The surface our binder covers is a stretch of beta strand bordered by loops, with histidines and acidic side chains among small residues. It belongs to 6-carboxy-5,6,7,8-tetrahydropterin synthase, and the binder, a miniprotein of 82 residues, meets it with its second and third helices.

Here is the target: MWELTKSFHFEAAHSLKGTTLGENSEEIHGHSFRAEVTIRGMPDPATGMVMDLGLLERKIADVRKALDHKFLNKIEAIGLPTLENLSRYIWDSVQGAGDVTRVSVHRDSCGESCTYFGPQSK

And here is the starting binder: GSKRLNRILAEIDRESRKLIKNEDYEDALEYLRDKREKYEGSFNAREQRRFDQVLDALASIAVVKLIKQEFRQEKGGENNNV

Modelled complex:
Amino acid sequence: MWELTKSFHFEAAHSLKGTTLGENSEEIHGHSFRAEVTIRGMPDPATGMVMDLGLLERKIADVRKALDHKFLNKIEAIGLPTLENLSRYIWDSVQGAGDVTRVSVHRDSCGESCTYFGPQSK
Amino acid sequence: GSKRLNRILAEIDRESRKLIKNEDYEDALEYLRDKREKYEGSFNAREQRRFDQVLDALASIAVVKLIKQEFRQEKGGENNNV
Repeated sequence: MWELTKSFHFEAAHSLKGTTLGENSEEIHGHSFRAEVTIRGMPDPATGMVMDLGLLERKIADVRKALDHKFLNKIEAIGLPTLENLSRYIWDSVQGAGDVTRVSVHRDSCGESCTYFGPQSK
Repeated sequence: GSKRLNRILAEIDRESRKLIKNEDYEDALEYLRDKREKYEGSFNAREQRRFDQVLDALASIAVVKLIKQEFRQEKGGENNNV
């Protein structure tokens, strides 16, 4: 059994709802994020690969474009722009790219990360 | 080893801040992304953390200013249309 991990970076801004901020644009915060998508499987004997990395790369490019340079609060599918919701959003966005086992989102400058393992399966 | 990293970071800081001062925020973000790619694999773990911290700080400034600029332009346009 092998795991493959692809990572990507994006920069985005957000505002925390339900605090002192409300719709106050002056409380906008920016972060550089690093995301990791991990797939699992057995290499196909014919190709020697767990999966076609081109498909994974295309799905990653799509989700990065949806997040990069964006105000995350305007992306309704994320909900509150927390690391937890962001990792789940990326998980949902890369489904179909093999057996995705986890997605993590990191704010490396803060030493913070969140890893989502998908819906509870058992 | 850190002297080389200091020179690299000083150049990145200077050039990205010129773009930010000129309100070329997307260009600043692209410049920083190009530098991450250029130096991929170039640093040990300690150097990489420092490199990431500097670039993350600059990118954070640029993306906030980009979003605030978009808000100001959107609000100004709406006022003119009324």

Every structure and outcome here is a computed prediction, with no laboratory measurement behind it. We compare each candidate with the reference, the best design so far, and replacements are always in the binder.

We begin with A59D+S60Q, in helix 3. Ala59 rests against the target's Glu11, and Ser60 hydrogen-bonds to the target backbone at Gly30. The predicted binding call is a large loss. Asp59 puts a negative charge beside Glu11, while Gln60 meets the target's Gly30, His31 and Ser109. Repulsion and crowding are both plausible, and we cannot separate them.

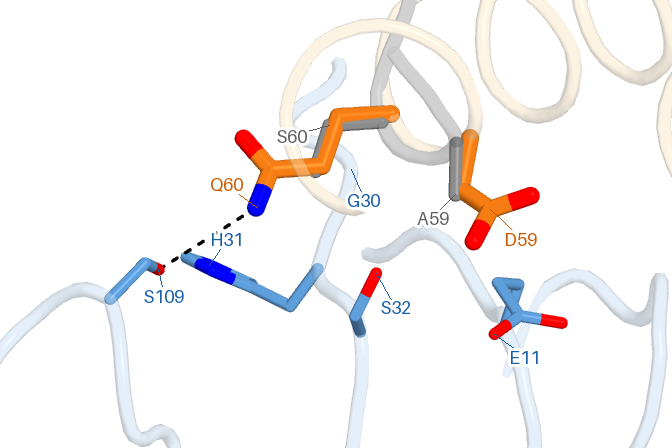
A59D+S60Q near target Glu11, Gly30 and His31, with old side chains gray, new ones orange and target residues blue. Each close-up shows one of several predicted models, with close polar atoms joined by dashes; the text counts only contacts that most of the models share.

Next is I67F. Further along helix 3, Ile67 lies against the target's Ala13, Lys70 and Phe71. The prediction is a severe impairment. The ring reaches target Ile28 and keeps Phe71, but gives up Ala13 and Lys70, suggesting that it fits poorly where the branched side chain sat.

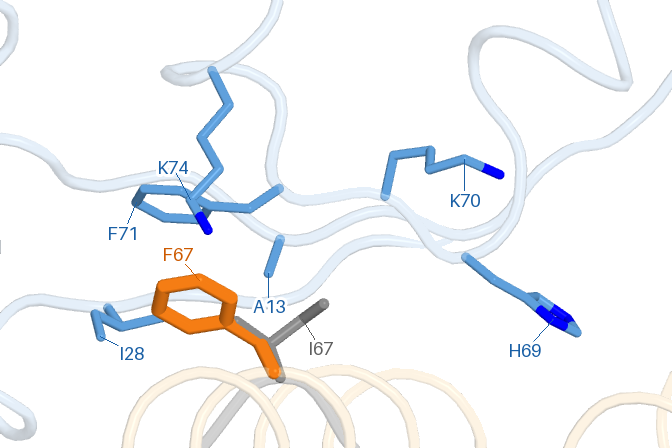
I67F with target Ala13, Ile28, Lys70 and Phe71.

K68T replaces a helix 3 lysine that only grazes the target's Ser25, Glu26 and Ile28. Were the binder to take it on, we would expect about the same binding. Thr68 makes no lasting contact, so the lysine probably contributes little. The starting design remains our reference.

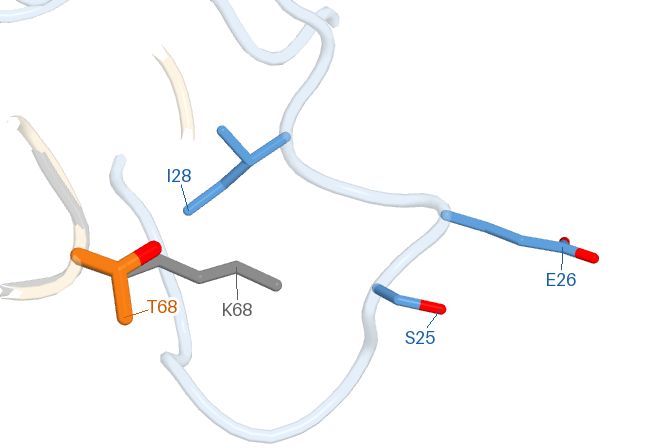
K68T beside target Ser25, Glu26 and Ile28.

A59R returns us to the alanine against target Glu11. Relative to the reference, it greatly weakens the predicted association. An opposite charge might look attractive here, but the arginine cannot be placed with confidence, so we have no contacts to explain the result. Lack of room is one possibility.

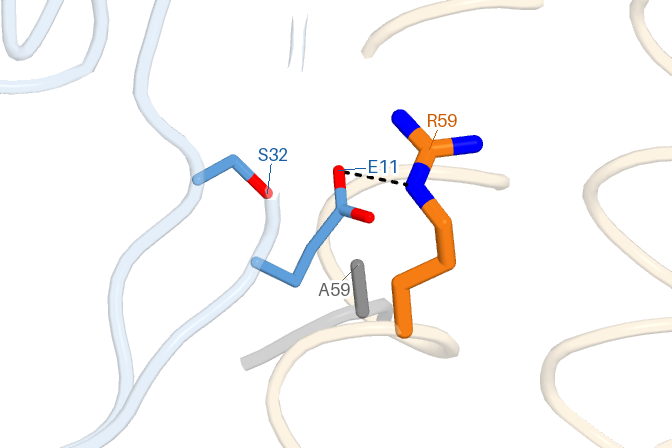
A59R with target Glu11 and Ser32.

Now to helix 2, with L29A+R36K. Leu29 touches the target's Glu11 and His69, while Arg36 forms a salt bridge with that glutamate and a hydrogen bond with target Ser32. Bearing both replacements, the binder is predicted to bind about as strongly. Ala29 retains His69, and Lys36 turns to target His9 and Asp108. The binder's Arg33 and Glu37 gain contacts, while its Asp56 loses a hydrogen bond. These changes may cancel out, and we keep the reference.

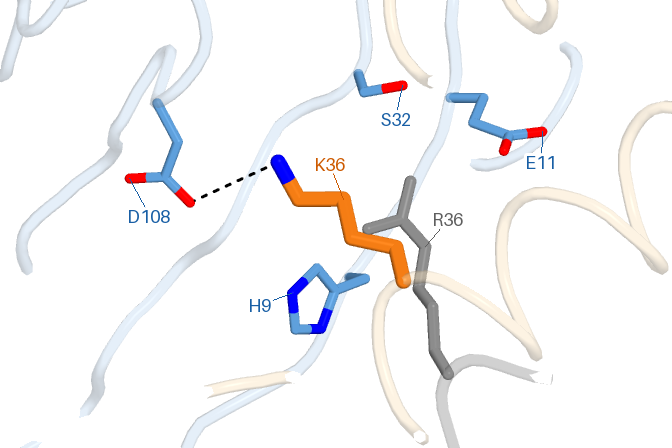
R36K among target His9, Glu11, Ser32 and Asp108.

S60G removes the serine side chain that hydrogen-bonds to the backbone of target Gly30. The computed call is a gain in binding. Gly60 only brushes the target's Gly30 and His31, so perhaps clearance between helix and strand is worth more than that bond. We carry S60G forward in a new reference.

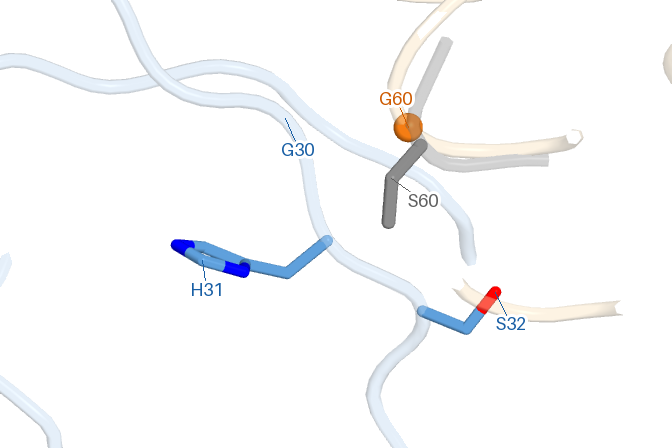
S60G opposite target Gly30, His31 and Ser32.

Consider Q53N+A59H, both in helix 3. Gln53 leans on target Ser109, and Ala59 now has just a glancing contact with target Glu11 and Ser32. The prediction for this pair is impaired binding. Asn53 scarcely reaches Ser109, His59 presses against Glu11 and Ser32, and the binder's Asp56 loses its hydrogen bond to Ser109. Crowding at 59 would fit the earlier candidates, though the shorter residue at 53 may also matter.

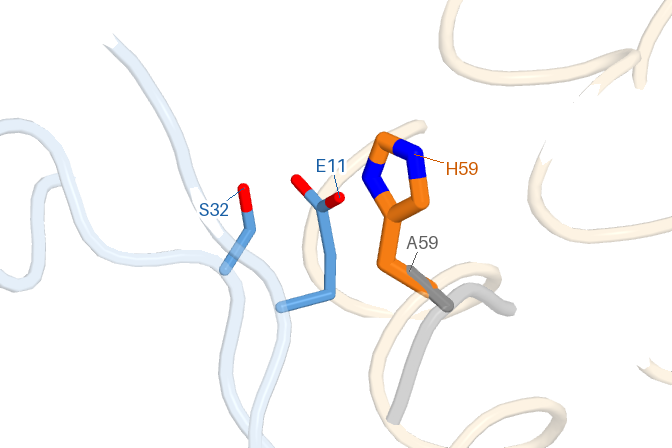
A59H beside target Glu11 and Ser32.

F71M changes the binder's own Phe71, late in helix 3, which lightly touches target Lys74. With methionine there, we would expect essentially no change in binding. Met71 settles against the target's Ile28 and Phe71, but those contacts apparently add little, and the reference stands.

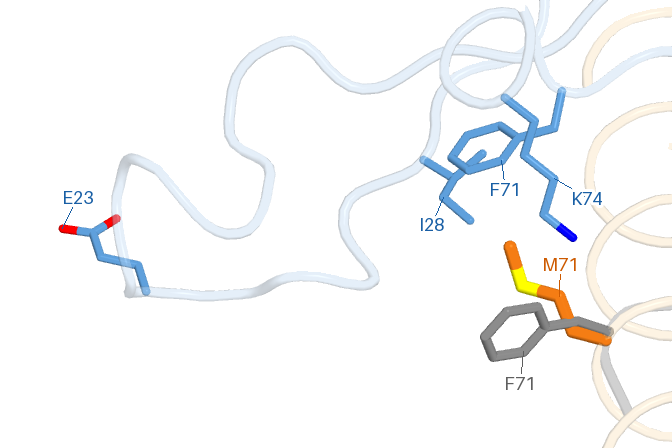
F71M with target Ile28, Phe71 and Lys74.

E26R reverses the charge of a helix 2 residue that skims target His69. Relative to the reference, it leaves the predicted association much as it was. Arg26 hydrogen-bonds to His69, possibly gaining little over bonding to water. We leave this replacement behind.

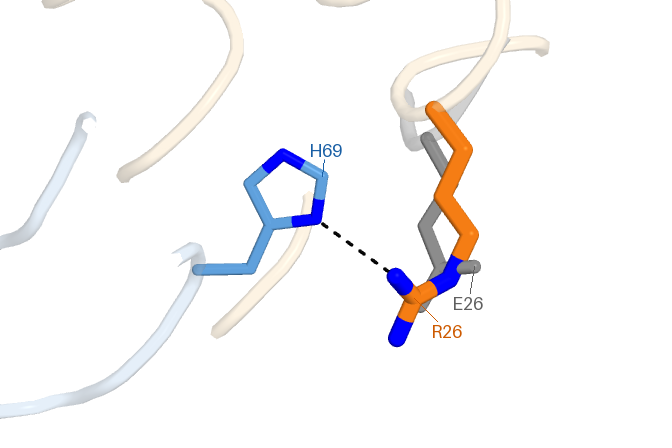
E26R next to target His69.

D56L acts on helix 3, where Asp56 hydrogen-bonds to the target's Ser32 and Ser109, including the latter's backbone. Bearing leucine, the binder is expected to bind far less strongly. Leu56 still touches both serines, but its side chain cannot form hydrogen bonds, which is the likely cost. The binder's Arg36 and Gln53 lose contacts too.

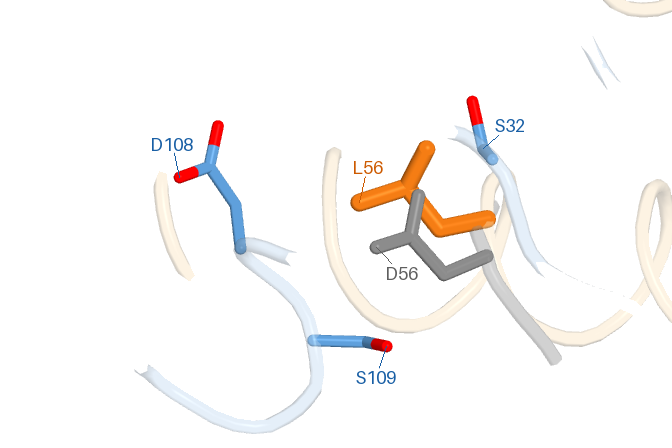
D56L with target Ser32, Asp108 and Ser109.

Now take L55M+I67V, also in helix 3. Leu55 has no consistent contact with the target, and Ile67 currently sits against target Lys70 and Phe71. The predicted call is a gain. Val67 keeps both partners and adds target Ala13 and Leu21. Met55 just reaches target Ser32, whose backbone now bonds to the binder's Asp56. A better fit for the smaller valine would agree with the phenylalanine result, but neither replacement is tested alone. Both enter the reference.

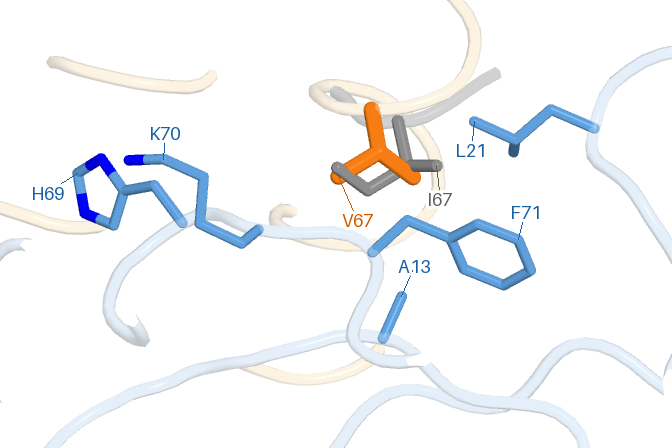
I67V among target Ala13, Leu21, Lys70 and Phe71.

In D56N+F71V, we replace the aspartate bonded to target Ser32 and Ser109, and the phenylalanine now lying on target Leu21 and Gly22. The computed verdict is a severe impairment. Asn56 bonds to Ser32 but loses Ser109, Val71 shifts to target Phe71, and the binder's Val64 and Val67 shed contacts. Given the leucine result, we might suspect position 56, although the pair leaves that open.

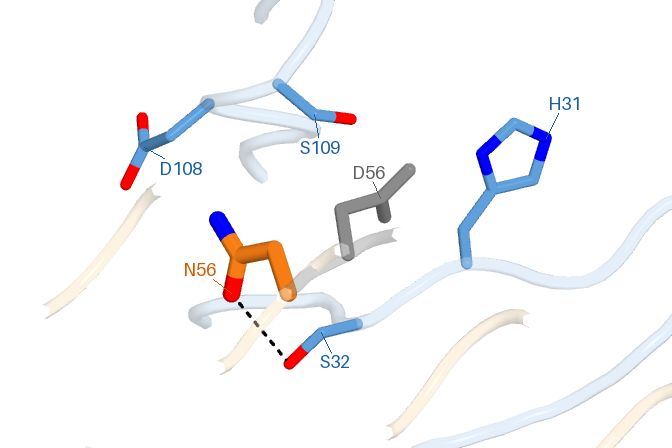
D56N near target Ser32, Asp108 and Ser109.

E30Q+G60Q alters two residues with only faint contacts: Glu30, in helix 2, near target His69, and Gly60 near target Gly30 and His31. Were the binder to adopt both, the expected result would be a large loss of binding. Gln30 finds no steady partner. Gln60 restores a hydrogen bond to the backbone of Gly30, yet the binder's Arg36 and Val67 lose contacts. A long side chain at 60 may disturb how the whole binder sits.

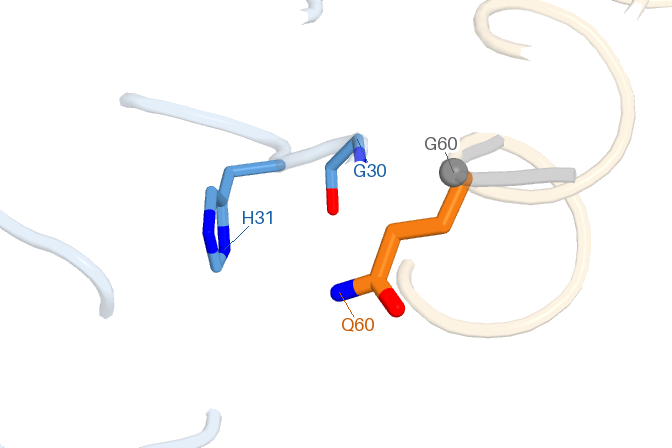
G60Q opposite target Gly30 and His31.

R49L+D52E takes us to the early part of helix 3. Arg49 makes no regular contact, and Asp52 lies against the target's like-charged Asp108. Relative to the reference, the pair strengthens the modelled association. Leu49 grazes target Asp108 and Ser109, while Glu52 still faces the same negative charge. Elsewhere, the binder's Glu26 and Arg36 gain hydrogen bonds to target His69 and His9, respectively, though Arg36 loses its salt bridge. The contacts offer no clear explanation. Both replacements join the reference.

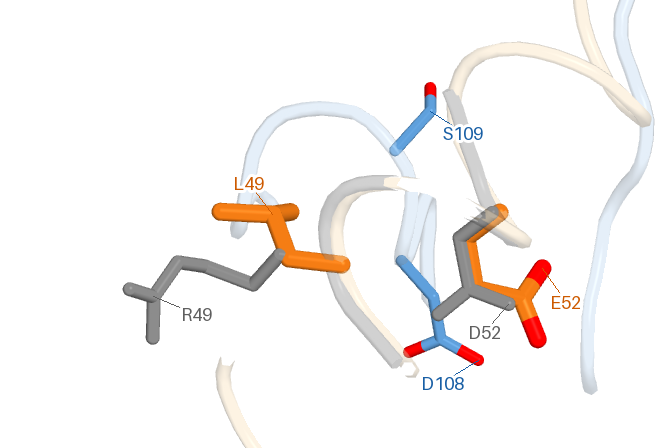
R49L+D52E beside target Asp108 and Ser109.

F71R puts a charge where the binder's Phe71 rests on target Leu21. With this replacement, predicted binding strength is roughly unchanged. Arg71 lies along the target's Ile28 and Phe71, as methionine did, so a long, flexible side chain seems able to stand in for the ring. The reference keeps phenylalanine.

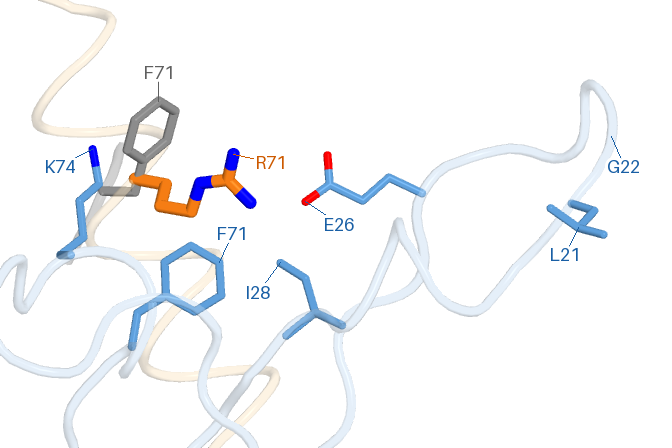
F71R with target Leu21, Ile28 and Phe71.

L29T+F71L changes the leucine touching target Glu11 and His69, along with that same phenylalanine on target Leu21. The predicted binding call is a loss. Thr29 hydrogen-bonds to His69 but leaves Glu11, Leu71 moves to target Phe71, and the binder's Glu26 and Val67 lose contacts. Both positions have tolerated other replacements, so the cause is uncertain.

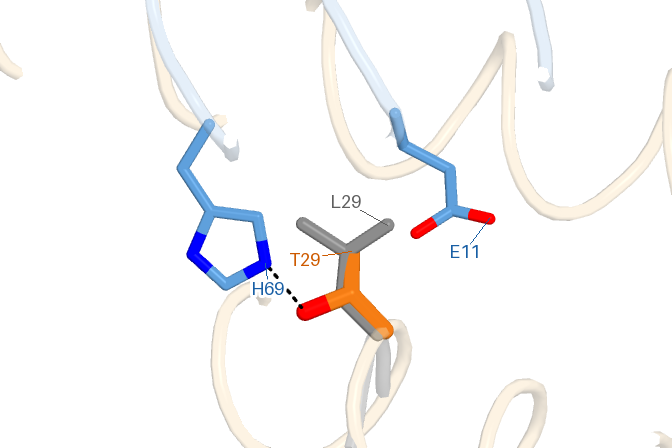
L29T near target Glu11 and His69.

Our best design therefore carries R49L+D52E+L55M+S60G+I67V. It ranks far above the start, with a confidently predicted interface.

Its sequence is: GSKRLNRILAEIDRESRKLIKNEDYEDALEYLRDKREKYEGSFNAREQLRFEQVMDALAGIAVVKLVKQEFRQEKGGENNNV

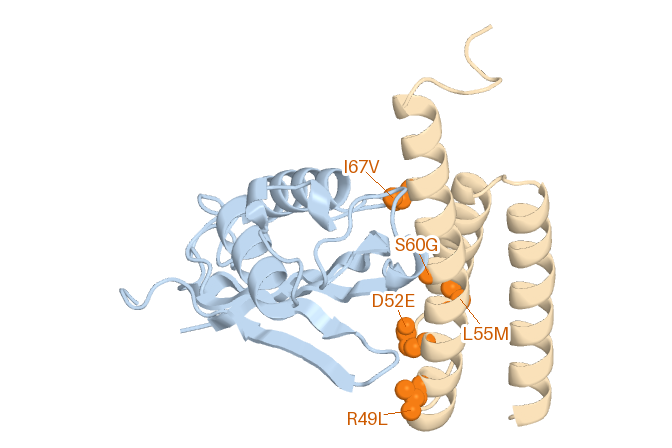
The final complex, with the target pale blue, the binder pale orange and side chains that differ from the start as orange spheres.

So what does this target want? The predictions favor a closely seated helix 3, with aspartate at binder position 56 facing target Ser32 and Ser109, alanine at 59, and glycine at 60. They favor a compact, branched hydrophobic residue at 67, against target Ala13, Lys70 and Phe71. The binder's Val63, Val64 and Leu66 extend the packing, and its Arg33 forms salt bridges with target Glu11 and Asp68, though no candidate varies these positions. Leu49 with Glu52, and Met55 with Val67, are supported only as pairs.

There appears to be some freedom at binder positions 26, 68 and 71. What the predictions argue against is bulk at 59 or 60, phenylalanine at 67, and giving up the aspartate at 56.